Engineer: What is the target, and how does the starting design sit on it?

Analyst: The target is a segment of Kinase suppressor of Ras 1: GHMDGGAGAAVSRALQQCGQLQKLIDISIGSLRGLRTKCSVSNDLTQQEIRTLEAKLVKYICKQQQSKLSVTPSDRTAELNSYPRFSDWLYIFNVRPEVVQEIPQELTLDALLEMDEAKAKEMLRRWGASTEECSRLQQALTCLRKVTG

The starting design is a 92-residue minibinder: NAIEDLINNLKNLFDFLMEDVDSSKFKKVLSDAFDKAMDAAKKGKEEMQKAFEDFKDALIKEGKKVDDEMVPAMIDILSDAISEILDEIAKQ

The predicted pose of the binder on its target:
Amino acid sequence: GHMDGGAGAAVSRALQQCGQLQKLIDISIGSLRGLRTKCSVSNDLTQQEIRTLEAKLVKYICKQQQSKLSVTPSDRTAELNSYPRFSDWLYIFNVRPEVVQEIPQELTLDALLEMDEAKAKEMLRRWGASTEECSRLQQALTCLRKVTG
Amino acid sequence: NAIEDLINNLKNLFDFLMEDVDSSKFKKVLSDAFDKAMDAAKKGKEEMQKAFEDFKDALIKEGKKVDDEMVPAMIDILSDAISEILDEIAKQ
Repeated sequence: GHMDGGAGAAVSRALQQCGQLQKLIDISIGSLRGLRTKCSVSNDLTQQEIRTLEAKLVKYICKQQQSKLSVTPSDRTAELNSYPRFSDWLYIFNVRPEVVQEIPQELTLDALLEMDEAKAKEMLRRWGASTEECSRLQQALTCLRKVTG
Repeated sequence: NAIEDLINNLKNLFDFLMEDVDSSKFKKVLSDAFDKAMDAAKKGKEEMQKAFEDFKDALIKEGKKVDDEMVPAMIDILSDAISEILDEIAKQ
């Protein structure tokens, strides 16, 4: 019947794209870490650079999600389903270590995306995210949800 | 056809990645090389192959001139996409 090569090619292409995007994400997170260390002495130019880099990273993560979702759910491998990395998402939005410690270990980015926005916001607040952090995280979640729907 | 699909993927990837590059000279040179490759794709196998090889060469050459740590990774990504096109051309 139908060629397994078609499904295999789609999975392979999605995996390659997610991996390529991961290289850009890893580099950008390194840059973000550097900027955040420097920004312990607050100034407007550094904050603007941080916001720009955060927006870029959200764009890369959205593209990873889009690539994964282009593959029929039953054809996705465990490797493909590991993208986007939940740890990357948490770091991009400057989720402090003490907040991360409050997050249930089982919770995944996909699970958070399946929640309605009101519940997701309440959980972010419960984890101790500031009002500004919640706003940025909600915007990021909205972006990711748009690529699903 | 397979080559057309791969070229469309390269186009989408190129547009996506170039949004994040600040160097207008780098973008201009690569956009010109990309356009030449797209024009050559309408011609023959040998012209298409040459144009995508030239595009790949332009990526590497011009990437060395840009002080942006993301650019080497972007070049790798685009080079891989071009190599897929070149491999598919070779099958025909």

All structures and binding effects here are predicted by a model, not measured experimentally.

The binder lies against a helical site. On its helix 1, F16 rests against target L21, K59, Y60 and K63. Binder E19 and D20 form salt bridges with target K59, and D20 also contacts target K56 and hydrogen-bonds to Y60. On binder helix 4, M70 meets target L24, I27 and Y60, while I77 meets target Q20 and L24. Binder loop residue E69 touches target I27 and hydrogen-bonds to S31.

Engineer: Call the running best the template. What does A81N, on binder helix 4, do?

Analyst: It is expected to help. Alanine has no lasting target contact, whereas asparagine brushes target R13 and Q20. An amide may suit these polar neighbours, though such faint contacts explain little. This variant becomes the template.

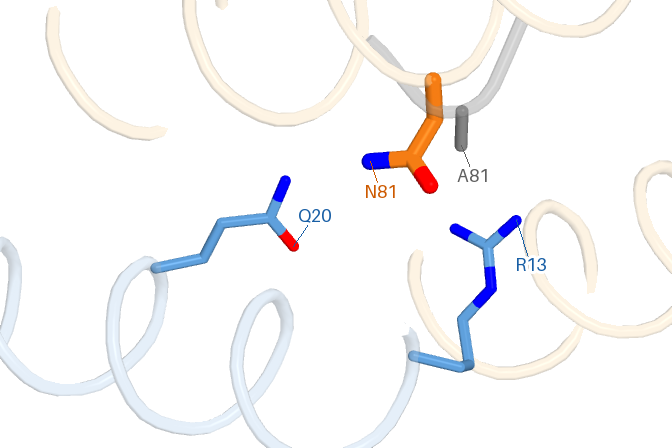
Binder mutation A81N beside target R13 and Q20, with the old side chain gray, the new one orange and target residues blue. These views use one predicted model apiece and draw its polar contacts as dashes; the text counts only contacts that most of the models share.

Engineer: What about E69K in the loop?

Analyst: It is predicted to be neutral, so the template stays. Lysine keeps both the contact with target I27 and the hydrogen bond to S31, suggesting that charge matters little here.

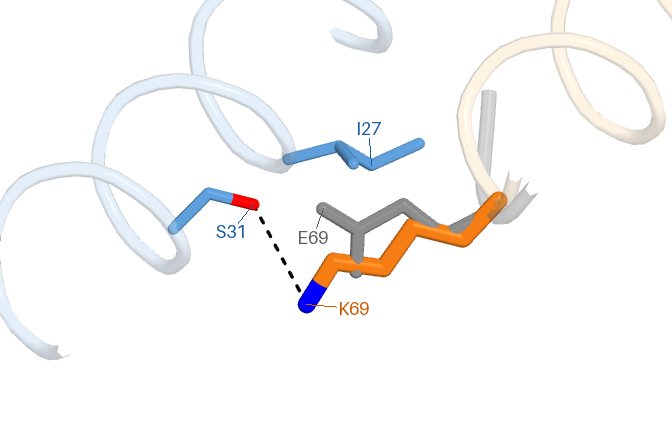
Binder E69K with target I27 and S31.

Engineer: And E69S?

Analyst: The modelled interface fares about the same, and the mutation is not kept. The short serine loses both target I27 and S31, so those contacts appear dispensable.

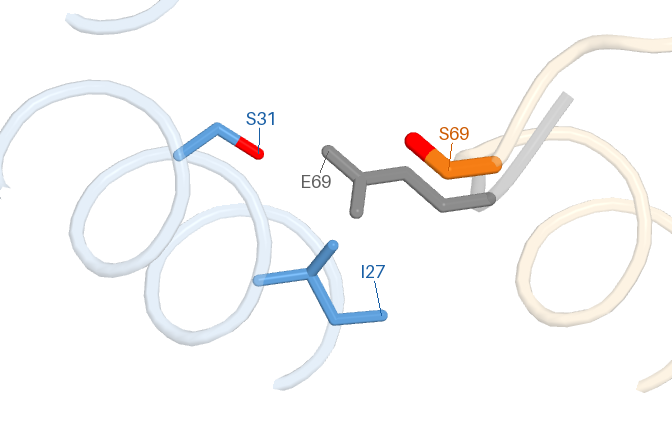
Binder E69S with target I27 and S31.

Engineer: How does F16A/E19K/D20N on helix 1 fare?

Analyst: It is predicted to be strongly deleterious and is dropped. The binder can no longer be placed reliably. Removing the aromatic ring and both acids that pair with target K59, while adding a positive charge, plausibly spoils the match to this lysine-rich patch. No single mutation can be blamed.

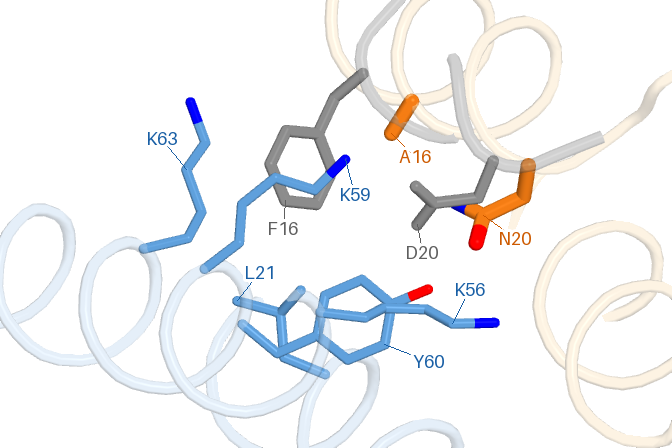
Binder F16A and D20N, overlaid on the template's pose, with target L21, K56, K59, Y60 and K63.

Engineer: What happens with F16Y/E19V/M70L, across helices 1 and 4?

Analyst: The modelled interface deteriorates sharply, and the template stands. The pose is too uncertain to assign new contacts. Tyrosine adds a hydroxyl to a well-surrounded ring, valine cannot form the salt bridge to target K59, and leucine puts a branched chain where flexible methionine meets target L24, I27 and Y60. Any of these could contribute.

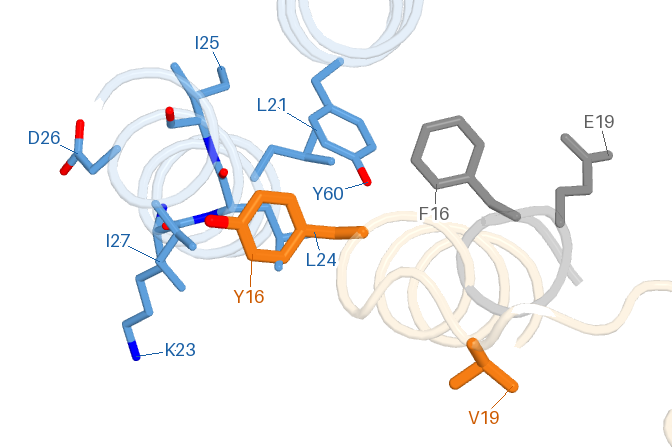
Binder F16Y and E19V, superimposed on the template's pose, with target residues including L21, L24, I27 and Y60.

Engineer: And L13M/E46D/D80E, on helices 1, 3 and 4?

Analyst: The modelled interface improves, and all three enter the template. Binder L13 only grazes target Q20, but methionine settles against target Q17 and L21. Binder D80 has no stable partner, while the longer glutamate hydrogen-bonds to target Q20 and pairs with K23. Binder N81 also gains a hydrogen bond to target Q20. Position 46 stays out of contact, so added reach at 13 and 80 is the likelier explanation, though neither is isolated.

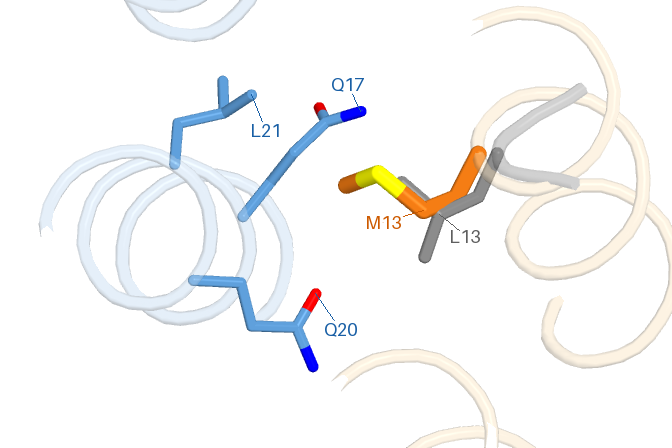
Binder L13M with target Q17, Q20 and L21.

Engineer: What does N9D/E69K/E84S do?

Analyst: It is predicted to be beneficial and becomes the template. On helix 1, D9 turns a glancing contact with target R13 into a salt bridge, and binder D5 now pairs with that arginine too. Binder K69 keeps the bond to target S31 but leaves I27, and S84 on helix 4 gives up a hydrogen bond to target Q16. Binder M13 and D20 lose their packing against target Q17 and Y60, respectively. The acids around the arginine may outweigh these losses.

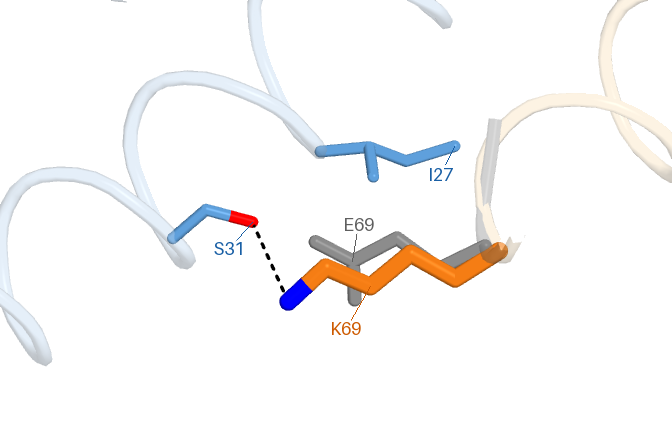
Binder E69K shown beside target I27 and S31.

Engineer: How about I77L on helix 4?

Analyst: That is expected to hurt, so isoleucine stays. Leucine still contacts target Q20 and L24, but binder F16 loses target L21. Moving the side chain's branch point may disturb neighbouring hydrophobic packing.

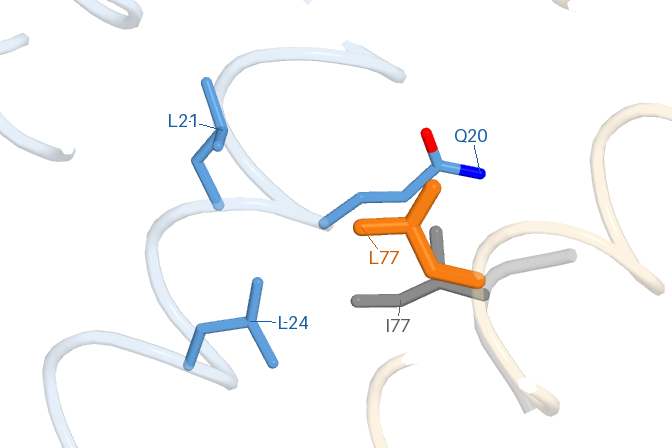
Binder I77L with target Q20, L21 and L24.

Engineer: What comes of D5S/K69P/A73E?

Analyst: The modelled interface deteriorates, and none is kept. Serine loses the salt bridge to target R13, and proline loses the hydrogen bond to target S31 and may constrain the loop. On helix 4, A73 only skims target L24 and I27, whereas glutamate lies against both and K23. That extra contact may carry a cost, since it brings a charge near hydrophobic residues.

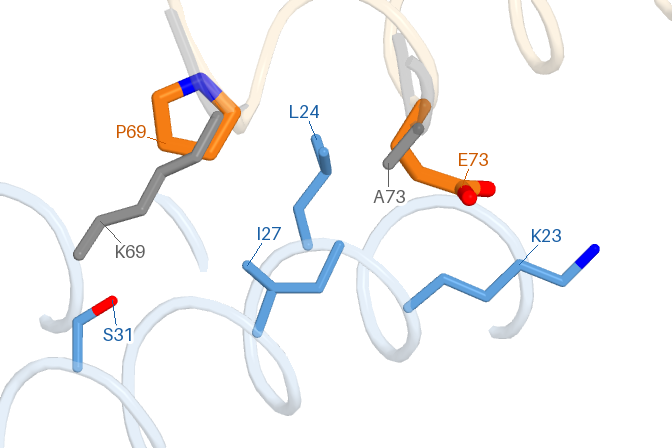
Binder A73E and K69P with target K23, L24, I27 and S31.

Engineer: And D9A/F16A/A73H?

Analyst: This variant is expected to hurt greatly and is set aside. Binder A9 cannot form the salt bridge to target R13. Binder A16 retains only target K63, losing L21, K59 and Y60, and binder M70 also loses target Y60. Histidine at 73 gains firmer contact with target I27. The missing phenylalanine ring probably leaves a gap, although its effect is not isolated.

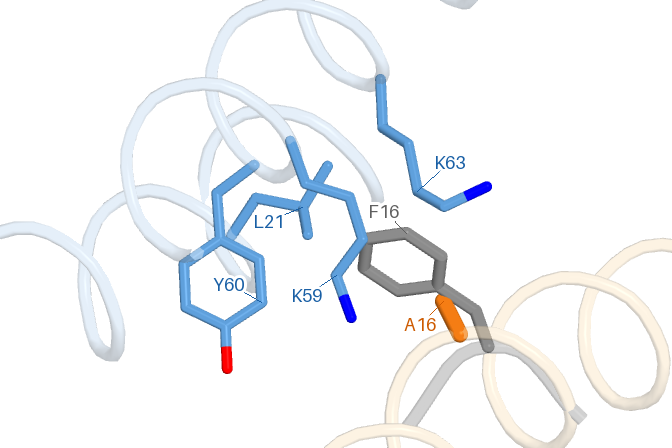
Binder F16A with target L21, K59, Y60 and K63.

Engineer: What is the prediction for D9W/D20Y/A73W?

Analyst: It is predicted to be severely deleterious, leaving the template unchanged. No dependable pose emerges. Large aromatics replace the acids paired with target R13 and K59, and the small alanine beside target L24 and I27. Lost charge pairing and crowding are both plausible causes.

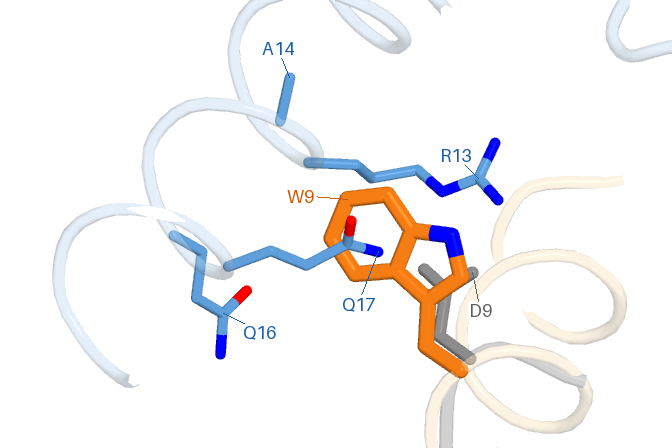
Binder D9W, overlaid on the template's pose, with target R13, A14, Q16 and Q17.

Engineer: How does M13S/L17V/D20E, all on helix 1, compare?

Analyst: The modelled interface deteriorates markedly, so it is not adopted. The smaller serine and valine lose light contacts with target L21 and L24, respectively. Binder E20 keeps aspartate's interactions and adds a salt bridge to target K56 and packing against Y60. Binder F16 trades target K59 for L24, binder I77 gains a backbone hydrogen bond with target Q20, and binder D5 loses target R13. The helix may shift, but the contacts do not clearly explain so large a decline.

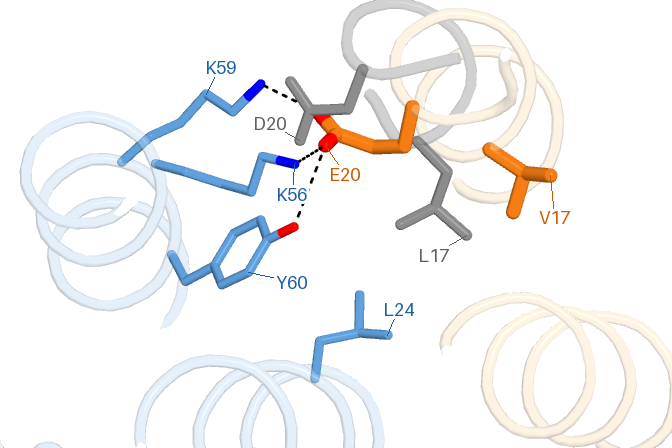
Binder D20E and L17V with target L24, K56, K59 and Y60.

Engineer: What about A2G/D5N/K69R?

Analyst: It is predicted to be neutral, and the template is retained. Position 2, early in helix 1, has no persistent target contact either way. Binder N5 still touches target R13 without the salt bridge, and R69 only brushes target S31. The charge at 5 seems optional, perhaps because binder D9 remains.

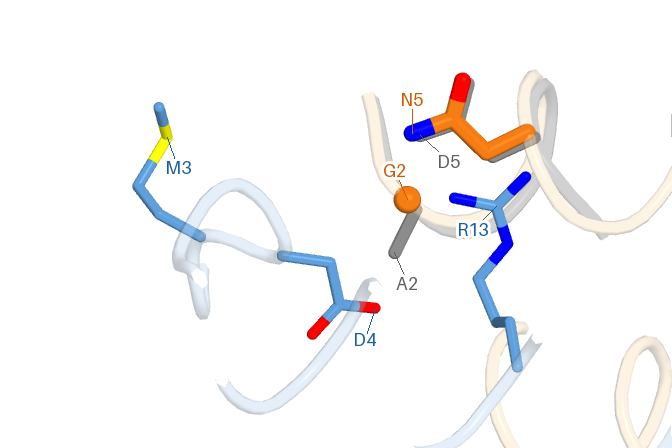
Binder D5N and A2G with target M3, D4 and R13.

Engineer: And D9W/F16Q/I77Q?

Analyst: The combination is expected to hurt and is not carried forward. Tryptophan exchanges the salt bridge to target R13 for contacts with Q17 and L21 and a hydrogen bond to Q20. Binder Q16 keeps only target Y60, and binder Q77 loses target L24, which binder M74 now contacts. Binder D20 and E80 lose their salt bridges, and K69 its hydrogen bond. Polar glutamines probably cover the hydrophobic patch poorly.

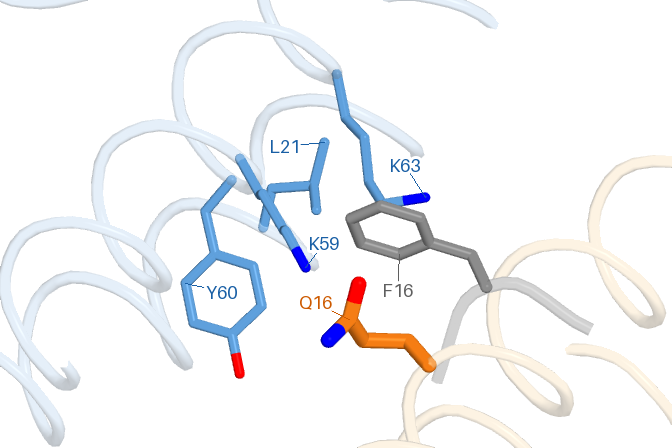
Binder F16Q with target L21, K59, Y60 and K63.

Engineer: What does D9W/M74F/E80Q do?

Analyst: It is predicted to be deleterious, so the template holds. Tryptophan lies against target R13 without pairing charges, and glutamine keeps the bond to target Q20 but loses the salt bridge to K23. On helix 4, phenylalanine rests on target L24, which methionine only grazes. The added packing seemingly cannot replace the charge pairs.

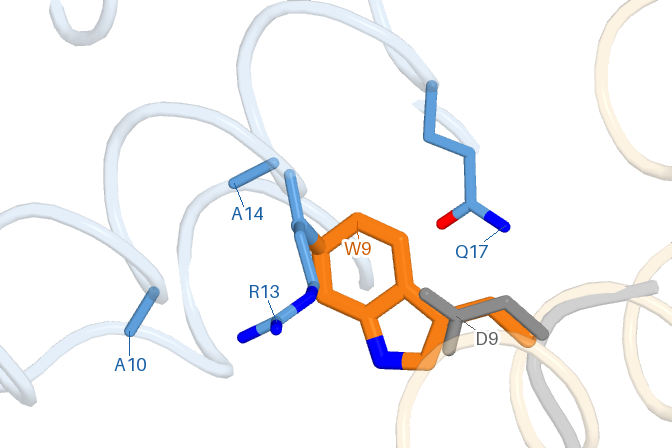
Binder D9W with target A10, R13, A14 and Q17.

Engineer: Which design is best overall?

Analyst: The one carrying N9D/L13M/E46D/E69K/D80E/A81N/E84S: NAIEDLINDLKNMFDFLMEDVDSSKFKKVLSDAFDKAMDAAKKGKDEMQKAFEDFKDALIKEGKKVDDKMVPAMIDILSENISSILDEIAKQ

Its modelled interface improves greatly on the start and is predicted with confidence. It also includes a hydrogen bond from binder N12 to target K63.

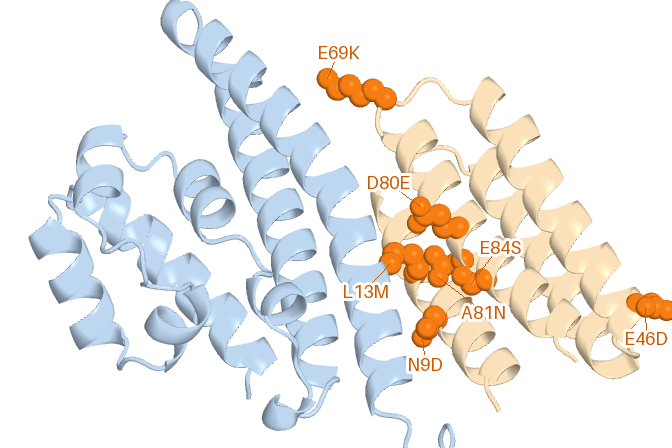
The final complex, with the target pale blue, the binder pale orange and side chains that differ from the start as orange spheres.

Engineer: So what does this target want from a binder?

Analyst: The predictions favor a hydrophobic centre bordered by acids. Aromatic F16, flexible M70 and beta-branched I77 on the binder cover target L21, L24, I27 and Y60, with binder M13 alongside. Around them, binder D9 pairs with target R13, binder E19 and D20 with target K59, and binder E80 with target K23. An amide at binder position 81 suits target Q20. Position 69 tolerates several polar side chains, and position 5 appears to accept asparagine.

The predictions disfavor leucine at 77, and combinations that shrink the central side chains, make them polar, or swap the bordering acids for bulky aromatics. Most of that evidence comes from grouped mutations, so the overall pattern is firmer than any one residue's share.